Biochemist: The target is an HK97 gp10 family phage protein from unclassified Caudoviricetes: MGIRARGLSSARRRLQGIADRVAGVTEEAINEFADDVVNHMKGVVPVDTGKLRDSIEKKSEGDAVTVGPRGVDYAEFVEYGTSRGPAQPYVRPTIQWARENGPKRIARRIEGAIDT

The starting minibinder is: MSSVIKFVLKKRGKKTYVLFFEETKKGKKVVYLWYIDIDINVGSKPVSVKGKTKEEIIEEAIEKAEKKDKPKLKLR

Folding the sequences together gives this model.
């Protein structure tokens, strides 16, 4: 879709416009996917008091977006286990889910934003 | 690091790279690059890195991905 055959300068201008729009919507698509990651992680994390689950949040800083628990010192012990109990991973399964679902979800959001 | 999933966005020319970090079972760091180009192709490339700082890891991963996959798009 998209590139009409006119003069070469017109075709180049249209391609540049598409590229600029793709770059603009990509940041939004990643930020929205990070919300999906938060929801998935909250759905997987073991729940005792709810403190660990409630601490899972998205953080956006310029060129980075992070997802994970905040201010919970035992978060790593839940993920990897201790001598008293087995591992209850919540980050690693979420990483696998993100690998499997990220590219297609991001592509759909970008395509939807551009085609509309 | 092990409790946080991180996405880093870097714009390089007409591509946007999203770096996604994973640590393997043996402690090695694997960086996944998702890239979006003008044709809305989204790909993933695992790249092993040896960098010590976050910035070194990010730049190493992008450089390795660009060396393996040179864009050949010419608009003429």
């Amino acid at each position: 879709m998209g590139i009409r055959a006119r003069g070469l300068s017109s075709a180049r201008r249209r391609l540049q416009g598409i590229a600029d729009r793709v770059a603009g919507v990509t940041e939004e698509a990643i930020n929205e996917f990070a919300d999906d990651v938060v929801n998935h992680m909250k759905g997987v994390v073991p729940v005792d008091t709810g403190k660990l689950r409630d601490s899972i949040e998205k953080k956006s800083e310029g060129d980075a977006v992070t997802v994970g628990p905040r201010g919970v010192d035992y978060a790593e012990f839940v993920e990897y286990g201790t001598s008293r109990g087995p591992a209850q991973p919540y980050v690693r399964p979420t990483i696998q889910w993100a690998r499997e679902n990220g590219p297609k979800r991001i592509a759909r959001r970008i395509e939807g934003a551009i085609d509309t | 690091m092990s409790s946080v999933i991180k996405f880093v966005l870097k714009k390089r020319g007409k591509k946007t790279y999203v770096l996604f970090f994973e640590e393997t079972k043996k402690g090695k760091k694997v960086v996944y690059l998702w890239y979006i180009d003008i044709d809305i192709n989204v790909g993933s490339k695992p790249v092993s890195v040896k960098g010590k700082t976050k910035e070194e890891i990010i730049e190493e991963a992008i450089e390795k991905a660009e060396k393996k996959d040179k864009p050949k798009l010419k608009l003429r």

Structural biologist: Every structure and binding outcome here is computed, and nothing is measured.

Biochemist: The first candidate makes binder substitutions K11Y and W34R. K11 on strand 1 grazes target A23, while W34 on strand 3 rests against target F33, G102, P103 and I106. What happens?

Structural biologist: It is predicted to bind more weakly, so the start remains the parent. No reliable pose emerges. Putting a charge on that nonpolar patch may hurt, but neither substitution is isolated.

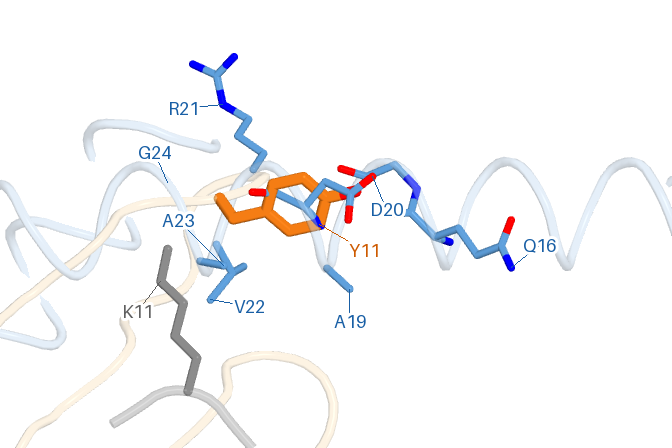
K11Y is overlaid on the parent's pose, with the old side chain gray, the new one orange and target residues, including A19, D20 and A23, blue. These views use one predicted model apiece and draw its polar contacts as dashes; the discussion ignores those that don't recur across predictions.

Biochemist: What about K14E, at a loop position with no steady target contact?

Structural biologist: It is predicted to bind more tightly and becomes the parent. E14 meets target L15, and binder K11 gains target D20. The charge reversal may settle the loop against that helix.

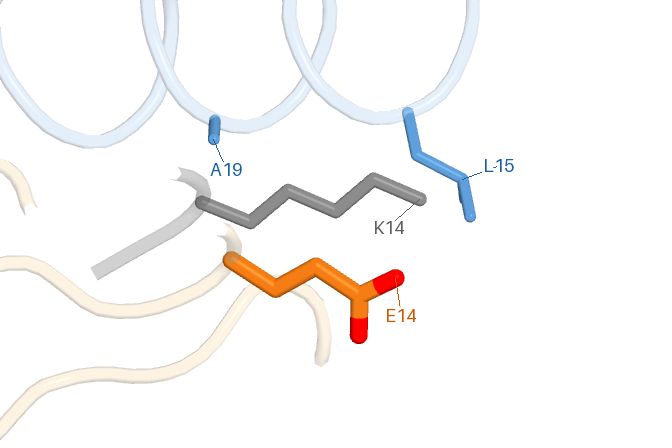
K14E is shown with target L15 and A19.

Biochemist: And K11M? That lysine now touches target A19, D20 and A23, forming a salt bridge with D20.

Structural biologist: The predicted effect is negative, so lysine stays. Methionine keeps only target A23, and losing the charge pair is the likely cost.

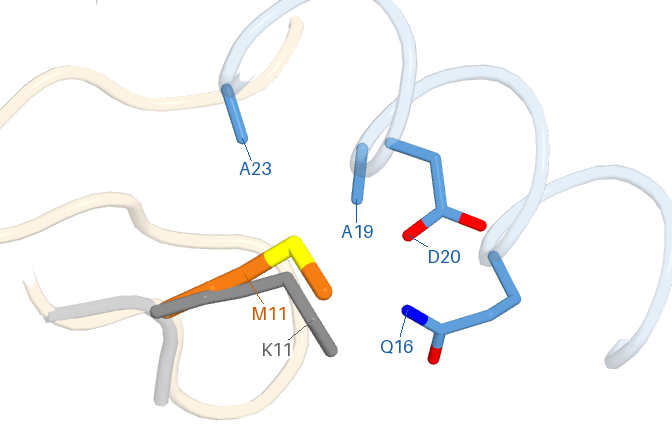
K11M is shown with target A19, D20 and A23.

Biochemist: Next come F7M, Y32F and I40L. F7 on strand 1 touches target I30, F33 and V37; Y32 on strand 3, target R99; and I40 on strand 4, target V22, I110 and I114.

Structural biologist: This is a better predicted binder, and all three carry forward. M7 contacts target F33, A34 and V65, F32 adds target I95 and A98, and L40 keeps the same partners. A flexible methionine and a ring without its hydroxyl may suit these nonpolar surfaces, though the credit can't be divided.

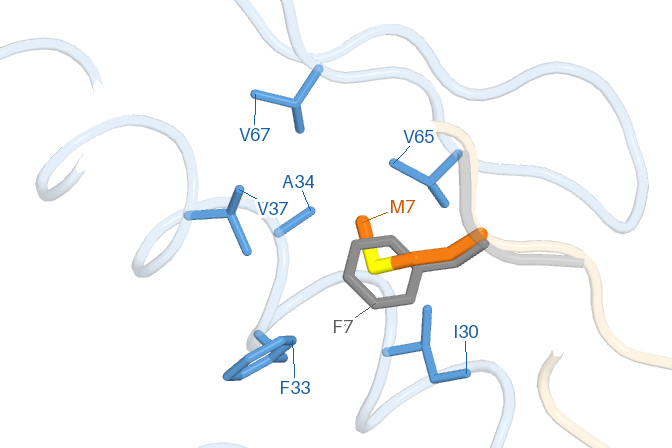
F7M is shown with target I30, F33, A34, V37 and V65.

Biochemist: Does K25N matter? This loop lysine lies against target E76.

Structural biologist: Predicted binding is essentially unchanged, and the parent stays. Asparagine only brushes E76, suggesting that the lysine's contact contributes little.

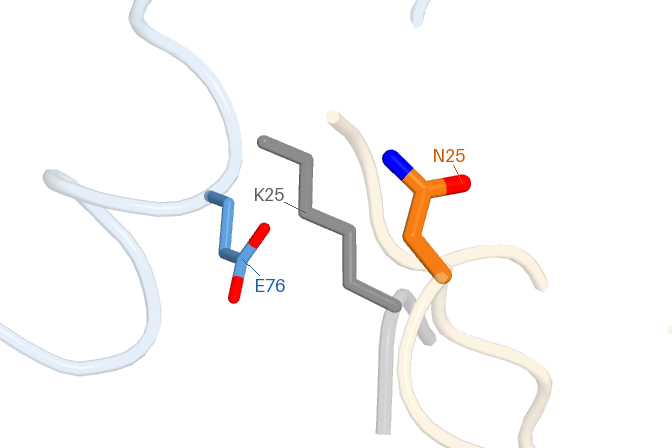
K25N is shown with target E76.

Biochemist: How about K6P with I36L? K6 on strand 1 pairs with target E61 and touches A64; I36 on strand 3 meets target V22 and I110.

Structural biologist: The candidate is expected to be a much weaker binder and is dropped. Its placement is uncertain. Proline lacks a backbone NH and probably distorts the strand that pairs with the target, though I36L may contribute.

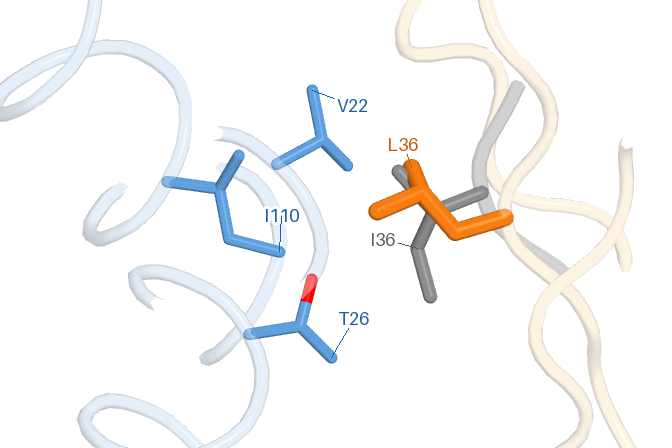
I36L is shown with target V22, T26 and I110.

Biochemist: And S3N, early in strand 1, where serine touches target V91?

Structural biologist: It is predicted to bind better, giving a new parent. Asparagine keeps V91, reaches target E76 and hydrogen-bonds to target E79 and Y90. Its amide seems to reach polar partners that serine cannot.

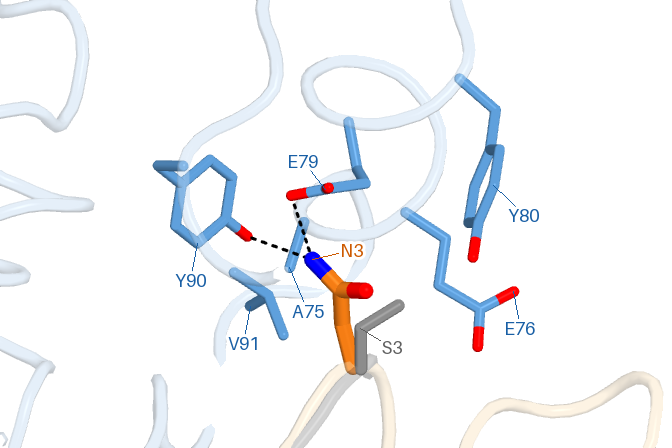
S3N is shown with target E76, E79, Y90 and V91.

Biochemist: M7F and E14K restore two starting residues. M7 currently touches target I30, F33, A34 and V65, and E14 touches target L15.

Structural biologist: This is a far poorer predicted binder, so neither is kept. F7 still lies against the target's helix, but K14 loses L15, and binder N3 loses its bond to target E79. Glutamate's earlier advantage suggests that E14K explains part of the decline.

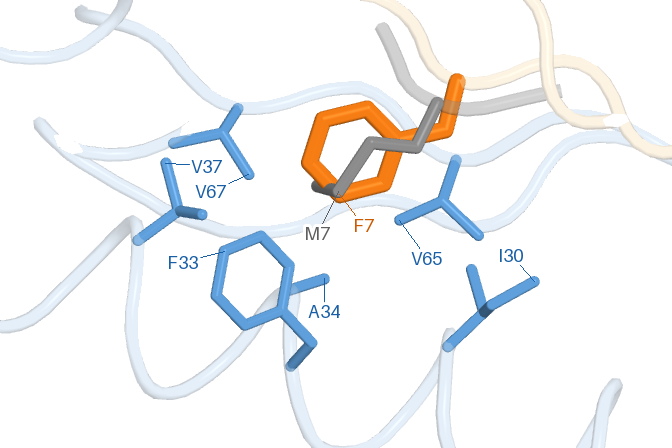
M7F is shown with target I30, F33, A34 and V37.

Biochemist: What of F32E with I38Y? F32 covers target I95, A98 and R99, while loop residue I38 meets target I18 and A19.

Structural biologist: The predicted effect is strongly negative, and the parent stands. E32 forms a salt bridge with target R99 but gives up I95 and A98; Y38 shifts to target L15. The charge pair apparently cannot replace the lost nonpolar packing.

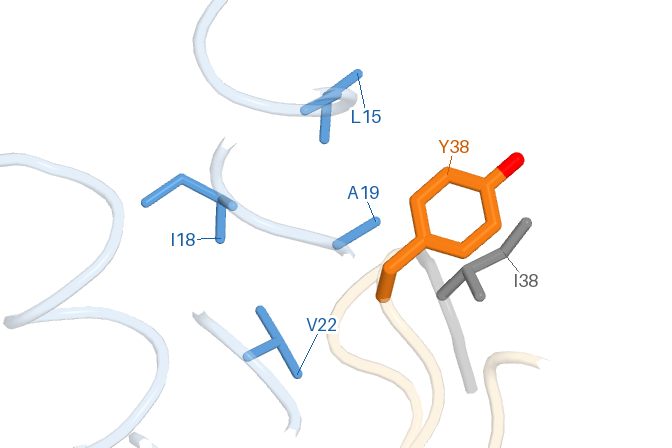
I38Y is shown with target L15, I18 and A19.

Biochemist: Next are M1Q at the N terminus and F21I on strand 2. Neither old residue contacts the target consistently.

Structural biologist: The pair is expected to give a stronger binder, and both enter the parent. Q1 hydrogen-bonds to the backbone of target P69, perhaps anchoring the terminus. I21 has no steady partner, so contacts don't explain any contribution from it.

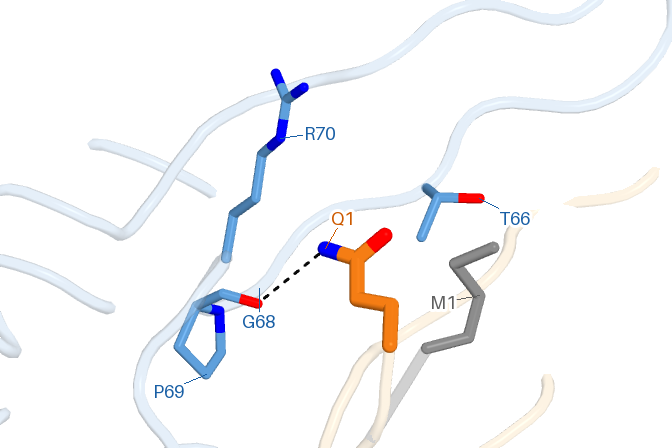
M1Q is shown with target G68, P69 and R70.

Biochemist: What about V31L, W34E and L40W? V31 on strand 3 touches target I95; W34, target F33, G102, P103 and I106; and L40, target V22, I110 and I114.

Structural biologist: That candidate is predicted to bind far worse and is set aside. L31 keeps target I95, but E34 retains only target P103, and W40 loses target V22. I suspect the loss of the broad ring at 34, although it is not tested alone.

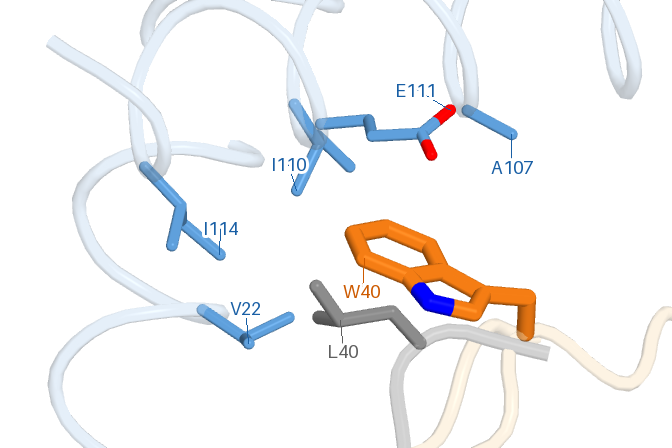
L40W is shown with target V22, I110 and I114.

Biochemist: And Q1D, T16L and D37R? Q1 bonds to target P69, T16 on strand 2 touches target A23 and T26, and D37 on strand 3 grazes target V22.

Structural biologist: Predicted binding is much weaker, so none carries forward. D1 trades its backbone bond for a salt bridge with target R70, L16 adds target V22, and R37 finds no lasting partner. Binder K11 loses packing against target D20, so the bulkier leucine might displace its neighbours, but the cause is unresolved.

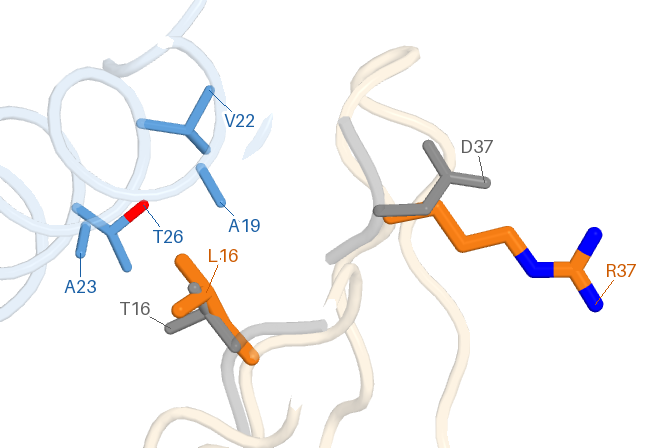
T16L and D37R are shown with target V22, A23 and T26.

Biochemist: What does L40V do alone, shortening the side chain against target V22, I110 and I114?

Structural biologist: The predicted effect is neutral, and leucine stays. Valine keeps only target I110, so the other contacts seem dispensable.

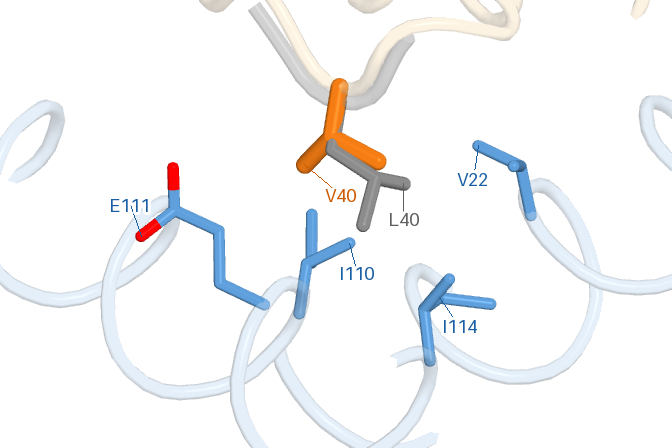
L40V is shown with target V22, I110 and I114.

Biochemist: Then I5V with E22S? I5 on strand 1 sits among target M41, V91, T94 and I95; E22 on strand 2 hydrogen-bonds to target Y80.

Structural biologist: It is a much poorer predicted binder, leaving the parent in place. V5 keeps the backbone bond to target V67, but its side chain reaches only I95. S22 loses target Y80. Either shortening could be responsible.

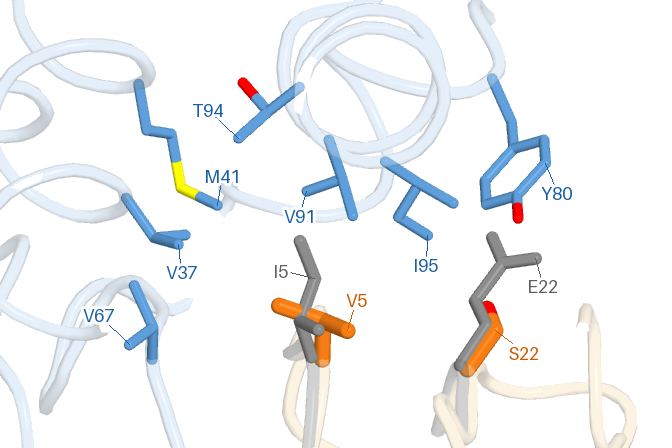
I5V and E22S are shown with target M41, Y80, V91, T94 and I95.

Biochemist: How do Q1M, L9T and F32Y fare? Q1 bonds to target P69, L9 on strand 1 touches target T26 and E27, and F32 covers target I95, A98 and R99.

Structural biologist: Together they are expected to give a much weaker binder, and none is kept. M1 loses target P69, while T9 keeps leucine's partners and its backbone bond to target D63. Y32 hydrogen-bonds to the backbone of target R99 but leaves I95 and A98. The hydroxyl may draw the ring off that nonpolar patch, though any of the three could contribute.

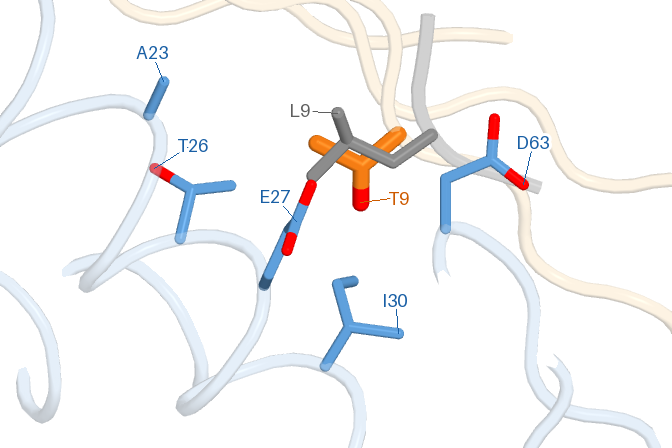
L9T is shown with target T26, E27, I30 and D63.

Biochemist: And I5M alone, where isoleucine sits among target M41, V91, T94 and I95?

Structural biologist: It is predicted to bind about as well, and isoleucine stays. Methionine touches target V37 and I95 and keeps the backbone bond to target V67. Its reach may offset the contacts it gives up.

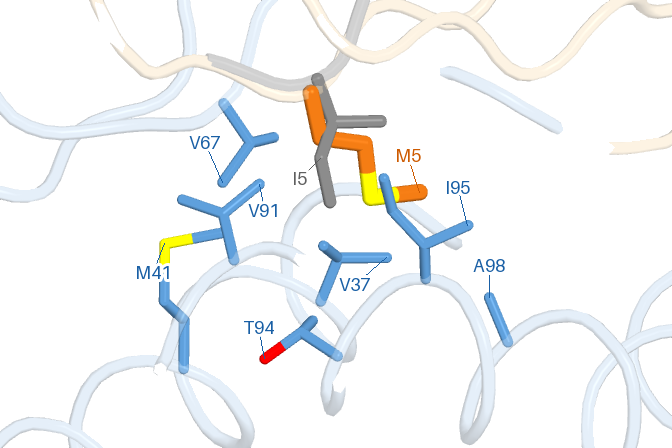
I5M is shown with target V37, M41, V67 and I95.

Biochemist: What about S2N, E14H and V18F? Loop residues S2 and E14 touch target E76 and L15, respectively, and V18 on strand 2 touches target I30.

Structural biologist: This candidate is predicted to bind far more weakly and is dropped. N2 only skims target E76, H14 leaves target L15, and F18 adds target I106. Binder M7 loses target I30, suggesting crowding by the new ring, though losing glutamate may also matter.

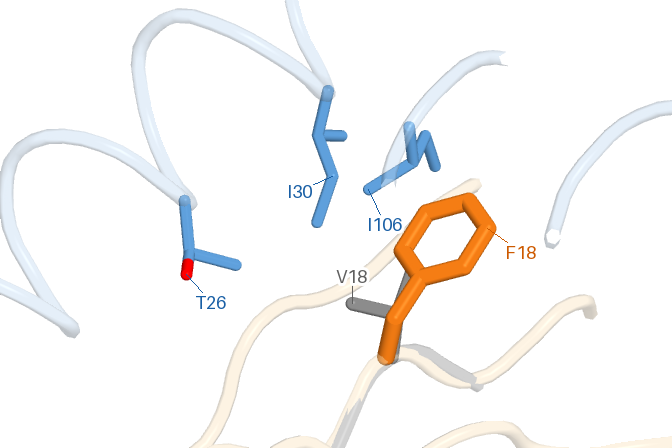
V18F is shown with target T26, I30 and I106.

Biochemist: Which design is best overall?

Structural biologist: The parent carrying M1Q, S3N, F7M, K14E, F21I, Y32F and I40L. It is predicted to bind far more tightly than the start, with a confidently modelled interface: QSNVIKMVLKKRGEKTYVLFIEETKKGKKVVFLWYIDIDLNVGSKPVSVKGKTKEEIIEEAIEKAEKKDKPKLKLR

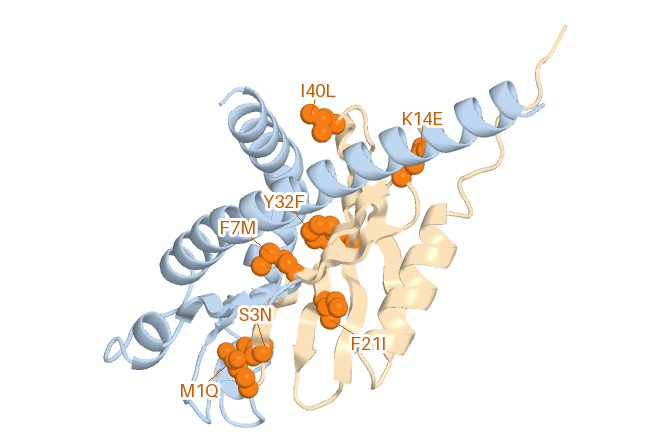
The final complex shows the target in pale blue and the binder in pale orange, with substituted side chains as orange spheres.

Biochemist: So what does this target want from a binder?

Structural biologist: The predictions favor a strand whose positions 5, 7 and 9 pair with the backbones of target V67, V65 and D63. Beside it, they favor a nonpolar face against the target's helices: isoleucine or methionine at 5, methionine at 7, phenylalanine at 32, tryptophan at 34, and leucine or valine at 40. Several of those preferences rest on combined substitutions.

The clearest single-substitution evidence favors polar binder residues at the edges: N3 for hydrogen bonds around target Y90, K11 for target D20, and E14 beside target L15. The predictions argue against proline in the pairing strand, charges at 32 or 34, and trading broad nonpolar packing for a salt bridge.